Designing a nanobody against a zinc-finger protein

The target is a transcription factor zinc-finger domain-containing protein from a Deltaproteobacteria bacterium.

Target sequence: MKCPKCRSDTLADFNIDDVVVNRCSSCDGIWFDAHELSQLLAEDARQVAQLRRGSLREELDGKKGVCPRDHGELLRVYSAVDKSVIVDACPDCRGIWLDGGEFAKLFAARAS

Starting nanobody, numbered sequentially: EVQLVESGGGLVQAGGSLRLSCVASGITVGDNFLAWYRQPPGNERDWVATILGGTLTYADSVKGRFTVSRDNAKNTLYLQMNSLEPEDTATYYCWDINNNIWGQGTLVTVSS

Folding the sequences together gives this model.
Amino acid sequence: MKCPKCRSDTLADFNIDDVVVNRCSSCDGIWFDAHELSQLLAEDARQVAQLRRGSLREELDGKKGVCPRDHGELLRVYSAVDKSVIVDACPDCRGIWLDGGEFAKLFAARAS
Amino acid sequence: EVQLVESGGGLVQAGGSLRLSCVASGITVGDNFLAWYRQPPGNERDWVATILGGTLTYADSVKGRFTVSRDNAKNTLYLQMNSLEPEDTATYYCWDINNNIWGQGTLVTVSS
């Protein structure tokens, strides 16, 4: 699959605790199909440690993404955590894209 | 099935106040990242505020005038809007970030 942001053919299956997400090895972003983000944010820190790694590539922060399932434009949505985390959400398939490092920020915020 | 139902919208004079409600089912309001968005007529959806655990974050345009709260016993998220201006006219949506589920919206009209 093509990455929603960097458009490389590097978006591949990534298995975490029986949940399969899609991670881009080029930009470290993660695609979550419907309900997968909710499931993984509820996990123990050890179970999702691999998802908590990665860093944002600045040139992608402002870029609109493309849904890897239906190829529509993703909606950019400011997160609950702080203004620096932008969630890219598909309105049709309910999938979510997080840039590199953003899962870690959301995961840390749920503990407050 | 996750559902969000907004209510409390209506016509209000500039300078007035209004309280919106978002009743949730299929999730627990205290456990999820929830947000308020608004869509002014003919425009795209704008972020208003987010609640995540105990942390509240507001858009600069509403800071000091709008307040988010929740009632866990009623599984309800609230948006208290004070000092309303005509620019606040929009359909207001509740959004469950974890599941990427939107409510159907409630219309607020602020007359000058």

All structures and binding outcomes here are computer predictions, not measurements.

1. True or false: F33I/I97T would boost the binder's predicted affinity. False; it goes down. The replacements remove an aromatic ring from CDR1 and put a polar side chain in CDR3. Neither the starting design nor this variant docks convincingly, so contacts cannot explain the drop.

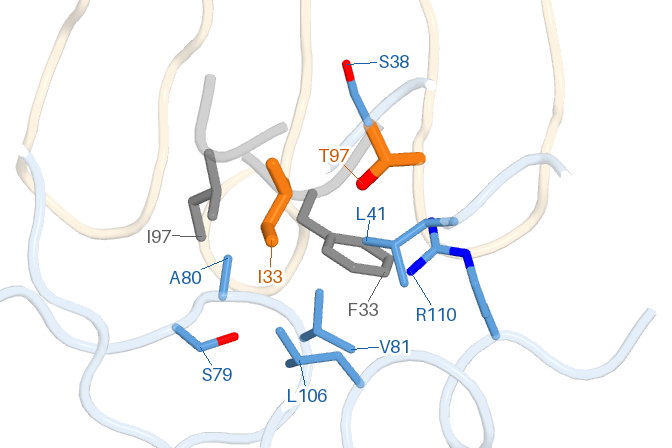
F33I/I97T near target Leu41, Ser79 and Arg110, with old side chains gray, new ones orange and target residues blue. Dashes in these pictures mark polar contacts in a single prediction; the text follows the consensus of the predictions, so the two can differ.

2. If T57I/N100L were made, would predicted binding suffer? Yes, it would. Polar side chains in CDR2 and CDR3 become hydrophobic, but the binder still has no reliable placement, and the cause is unclear.

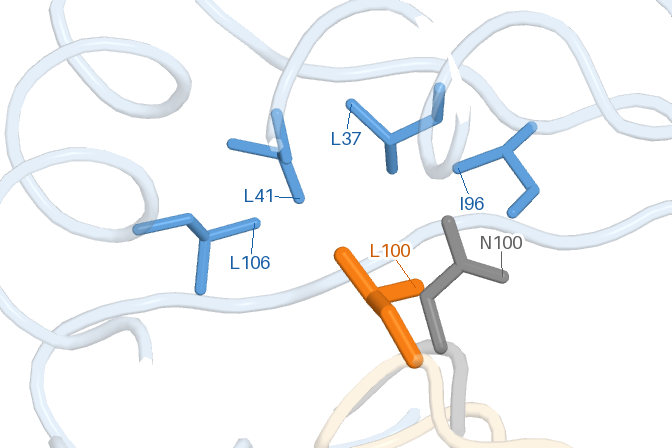
N100L near target Leu37, Ile96 and Leu106, with the old binder laid onto the new pose.

3. Would ordering L52M/W95N give me a better binder? No, the prediction is a worse one. CDR2 gains a flexible methionine and CDR3 loses a large ring, again with no trustworthy contacts to interpret. The starting design remains the parent sequence.

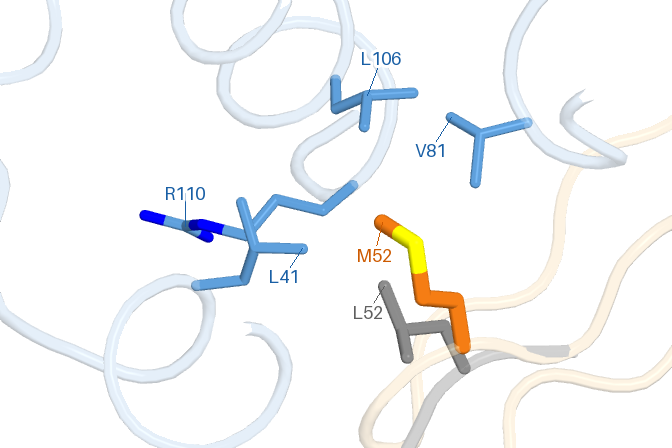
L52M near target Leu41, Val81 and Leu106, with the old binder laid onto the new pose.

4. True or false: T57P/I101E would raise the computed affinity. True, it goes up, and a credible pose appears. In CDR3, Glu101 packs against target Arg94 and forms a salt bridge with it, while Pro57 in CDR2 only grazes target Ala80. The charge pair is the likelier contributor, though the replacements are not tested separately. This variant becomes the parent sequence.

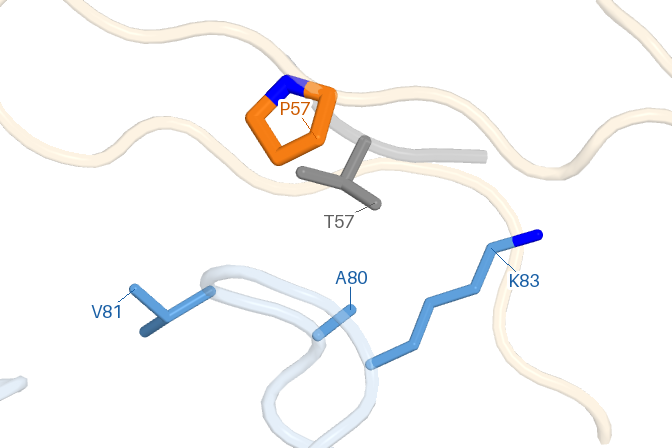
T57P near target Ala80, Val81 and Lys83.

5. If G54T/I97H were made, would modelled binding suffer? Yes, badly, and the pose becomes uncertain. In the parent sequence, Gly54 of CDR2 brushes target Ser112 and Ile97 rests on target Ser79. Threonine may strain the loop, or histidine's ring may fit poorly beside the serine.

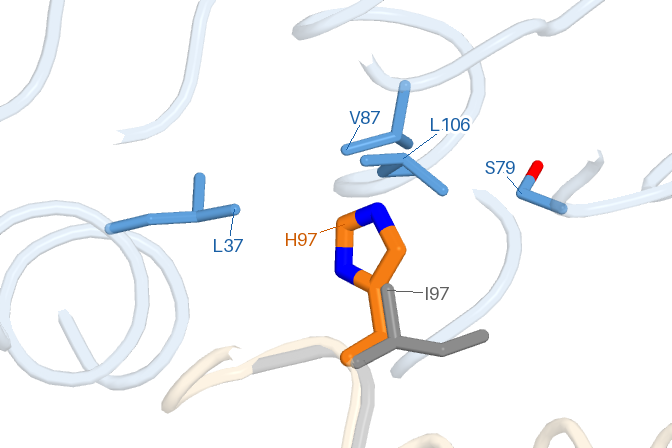
I97H near target Ser79 and Val87, with the variant laid onto the earlier pose.

6. Would ordering G54A/N98R give me a better binder? No, a worse one is expected, with no settled position. Asn98 in CDR3 lies against target Ser38, their backbones hydrogen-bonded. Arginine here may be repelled by nearby target Arg110, although the loss of Gly54 could also matter.

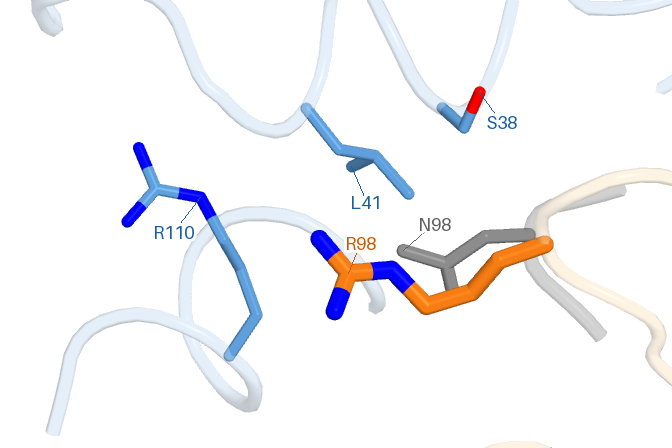
N98R near target Ser38, Leu41 and Arg110.

7. True or false: F33S/G53I would strengthen predicted binding. False; it weakens sharply, and the docking becomes unreliable. The binder's Phe33 covers Leu41, Leu106, Ala109 and Arg110 on the target's helices, a largely nonpolar surface that serine is probably too small to fill. Isoleucine also adds bulk in CDR2, where Gly53 just reaches target Ala109 and Ser112.

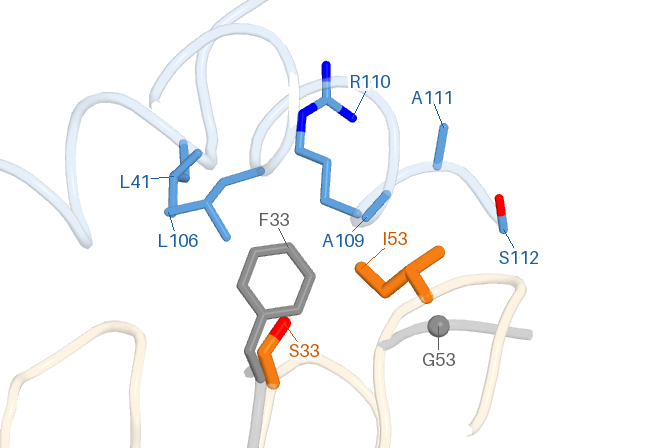
F33S/G53I near target Leu41, Leu106 and Ala109, with the variant laid onto the earlier pose.

8. If I97V/N100D were made, would computed binding suffer? Yes, and the placement falls into doubt. Valine shortens the side chain on target Ser79. The binder's Asn100 packs on target Ile96 and hydrogen-bonds to the backbone of target Cys90. Aspartate has a similar shape but lacks the amide's hydrogen-bond donor, which may be needed here.

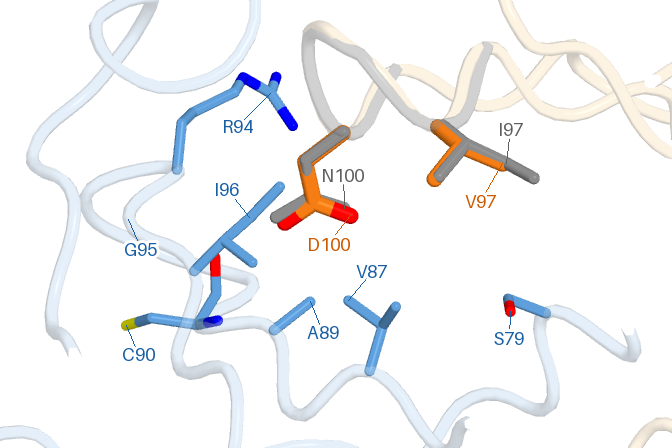
I97V/N100D near target Ser79, Cys90 and Ile96, with the variant laid onto the earlier pose.

9. Would ordering G53T/P57K give me a better binder? No, it is predicted to be worse and has no dependable pose. Both CDR2 positions touch the target only lightly, Gly53 at Ala109 and Ser112, and Pro57 at Ala80. Such faint contacts do not explain the decline.

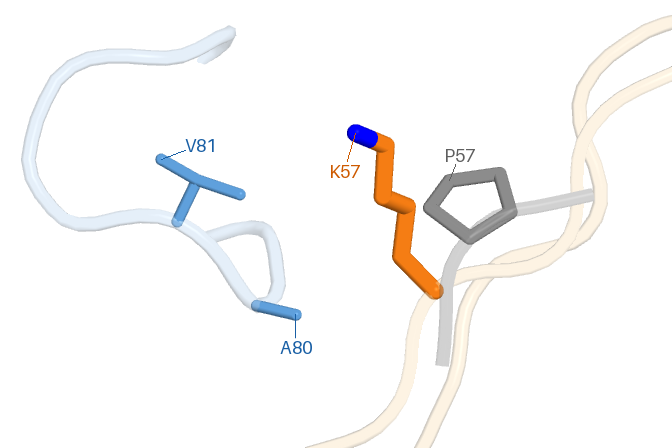
P57K near target Ala80 and Val81.

10. True or false: G53P/N99G would boost the modelled affinity. False; it falls, leaving the pose unresolved. Asn99 in CDR3 packs against and hydrogen-bonds to target His35, and glycine has no side chain to do so. Proline may also restrict the CDR2 backbone.

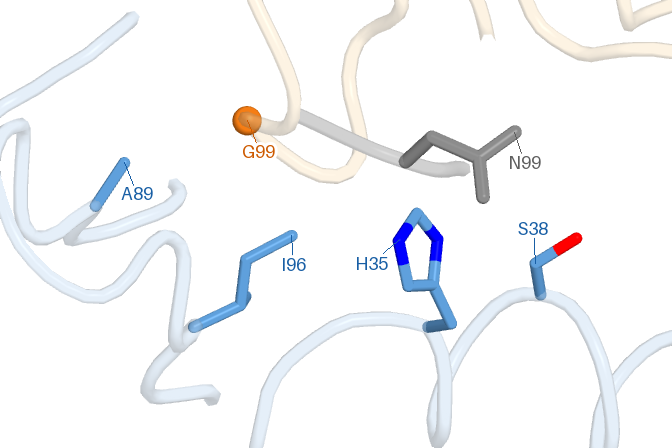
N99G near target His35 and Ser38, with the variant laid onto the earlier pose.

11. If F33Y/I97G were made, would predicted binding suffer? Yes, and no clear docking emerges. Tyrosine adds a hydroxyl to the ring facing target Leu41 and Leu106, while glycine removes the side chain resting on target Ser79. Either an unpartnered polar group or a gap could be responsible.

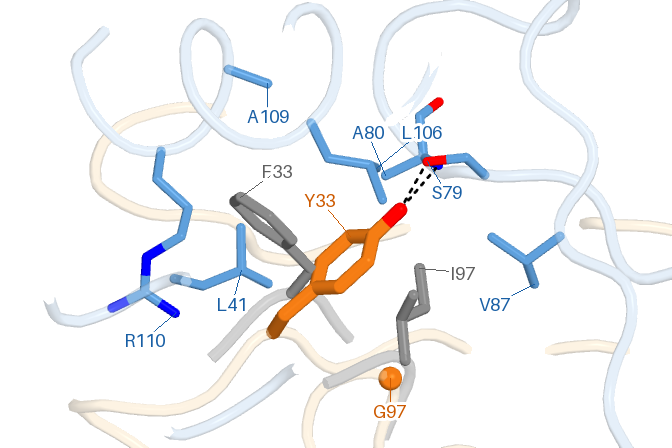
F33Y/I97G near target Leu41, Ser79 and Leu106.

12. Would ordering G53Q/W95I give me a better binder? No, it is computed to be worse, and its position is uncertain. The binder's Trp95 packs on Val77 in a target strand, and isoleucine offers less surface to cover it. Glutamine may also crowd the spot beside target Ala109 and Ser112.

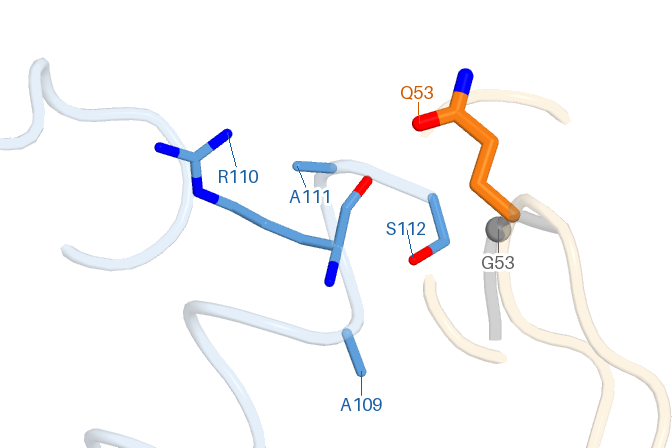
G53Q near target Ala109 and Ser112, with the variant laid onto the earlier pose.

13. True or false: I97E/N98D would raise the predicted affinity. True, by a large margin. Where Ile97 only packed, Glu97 also hydrogen-bonds to target Ser79 and the backbone of target Ala80. Asp98 keeps the backbone bond to target Ser38, packs on Leu41 and forms a salt bridge with Arg110. The binder's framework Tyr37 now packs on and hydrogen-bonds to target Ala80, while its Phe33 trades target Leu106 and Ala109 for Val81. Both acids find polar partners, so either may drive the gain. This variant is the new parent sequence.

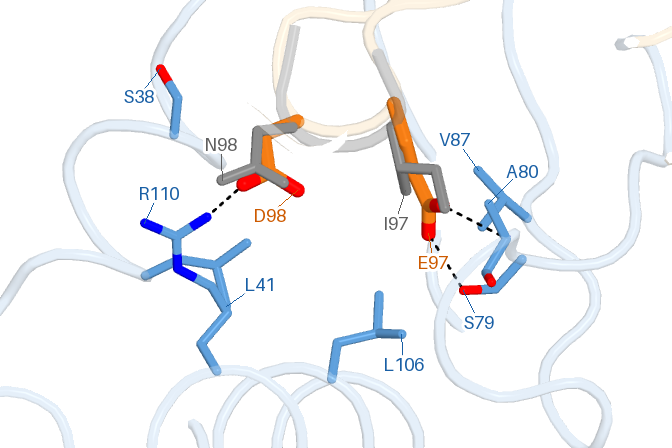
I97E/N98D near target Ser38, Ser79, Ala80 and Arg110.

14. If D98S/N100W were made, would modelled binding suffer? Yes, severely, with no credible pose left. Serine gives up the charge facing target Arg110. The binder's Asn100 now nestles against target Ala89, Arg94 and Ile96, hydrogen-bonding to the backbones of Cys90, Arg94 and Gly95. Tryptophan is probably too bulky to reproduce that network.

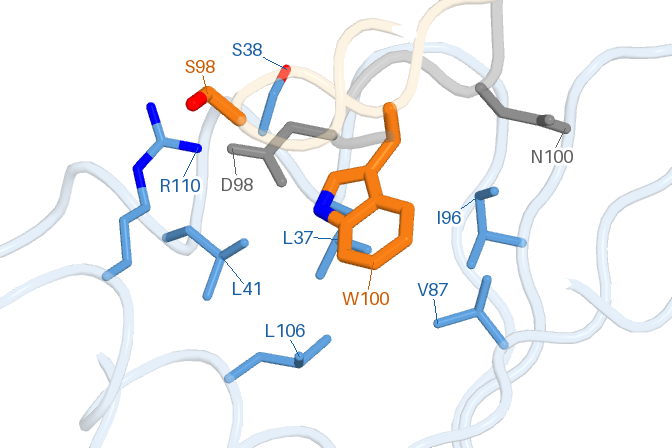
D98S/N100W near target Ser38, Ile96 and Arg110.

15. Would ordering F33S/D98S give me a better binder? No, a worse one is predicted. Phe33 packs on target Val81 and Arg110, whereas Ser33 merely skims Val81. Ser98 keeps its backbone bond and packing with target Ser38 but loses Leu41 and the Arg110 salt bridge. The binder's Tyr37 also stops packing on target Ala80. Together, the smaller side chains seem to leave the target's helices poorly covered.

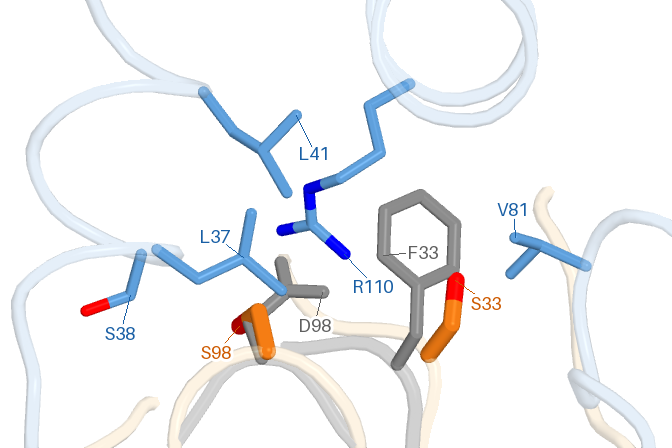
F33S/D98S near target Ser38, Val81 and Arg110.

16. True or false: F33Y/D98I would boost the computed affinity. False; it drops steeply. Tyr33 keeps the ring's contacts with target Val81 and Arg110. Ile98 packs on target Ser38 and Leu41 but loses both the salt bridge and the backbone hydrogen bond, and the binder's Asn100 slips off target Ala89. This points to a disturbed CDR3, without clearing tyrosine.

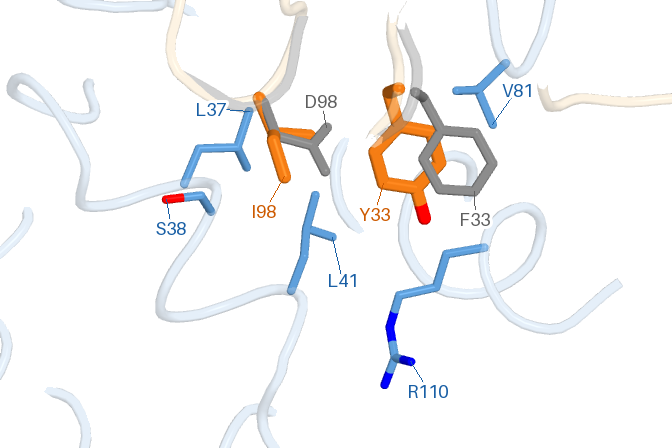
F33Y/D98I near target Ser38, Leu41, Val81 and Arg110.

17. If P57T/D98S were made, would predicted binding suffer? No, it would actually improve. Neither proline nor the restored threonine at binder position 57 contacts the target steadily. Ser98 gives up target Leu41 and the Arg110 salt bridge but holds the backbone bond to Ser38. Meanwhile, the binder's Phe33 regains target Leu41 and Leu106, and its Thr50 packs on target Ala80. The salt bridge thus appears dispensable, suggesting that the earlier D98S variants suffered from their changes at Phe33 and Asn100. This variant becomes the parent sequence.

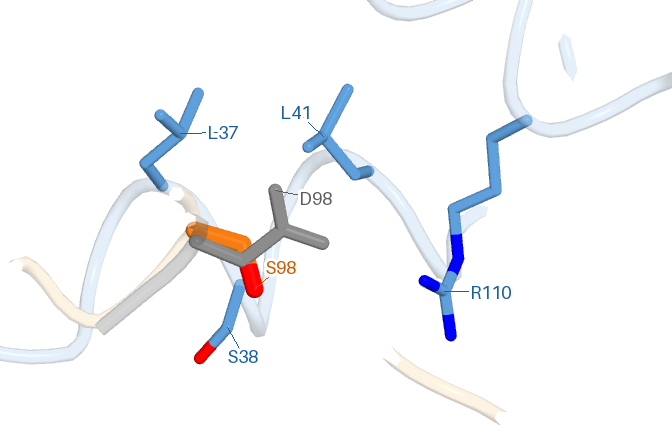
D98S near target Ser38, Leu41 and Arg110.

18. Would ordering F33T/N100M give me a better binder? No, a much worse one is expected, with no reliable docking. Threonine probably cannot span target Leu41, Val81, Leu106 and Arg110 as Phe33 does. Methionine cannot match the hydrogen bonds from Asn100 to the target's backbone. Either loss could be the cause.

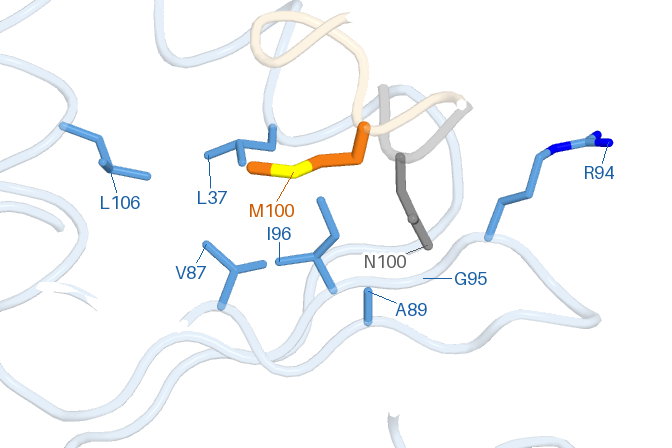
N100M near target Ala89, Arg94 and Ile96, with the variant laid onto the earlier pose.

The best design overall is variant 17, which carries I97E/N98S/I101E relative to the start. It has a confidently modelled interface and is predicted to bind far better.

Final sequence: EVQLVESGGGLVQAGGSLRLSCVASGITVGDNFLAWYRQPPGNERDWVATILGGTLTYADSVKGRFTVSRDNAKNTLYLQMNSLEPEDTATYYCWDESNNEWGQGTLVTVSS

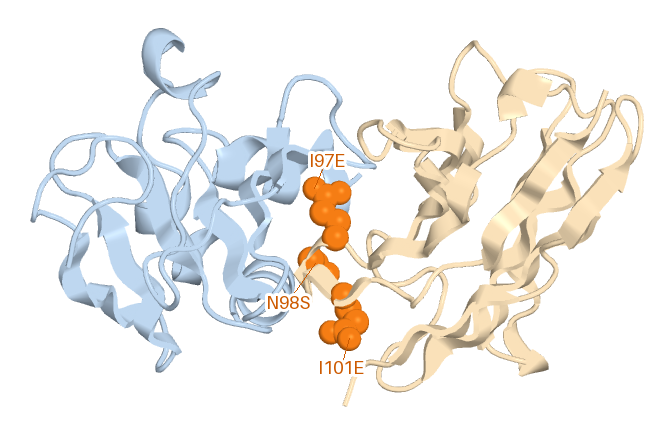
The final complex, with the target pale blue, the binder pale orange and side chains that differ from the start as orange spheres.

Against this target, the predictions favor a polar CDR3 flanked by aromatic packing. In the binder, they favor glutamate at 97 for target Ser79 and Ala80, and glutamate at 101 for target Arg94, which the binder's Glu1 also pairs with. Position 98 suits a small polar residue that preserves the backbone bond to target Ser38. Asparagine suits 99, facing target His35 and Ser38, and 100, facing the target's backbone at Cys90, Arg94 and Gly95.

For packing, they favor Phe33 on target Leu41, Val81, Leu106 and Arg110, and Trp95 on target Val77 and Val87. The binder's Tyr37, Trp47 and Thr50 gather around target Ala80.

They disfavor replacing the binder's Phe33, Trp95, Asn99 or Asn100, enlarging Gly53 or Gly54, and putting arginine or isoleucine at 98. Because every variant pairs two replacements, these preferences for individual positions remain inferences.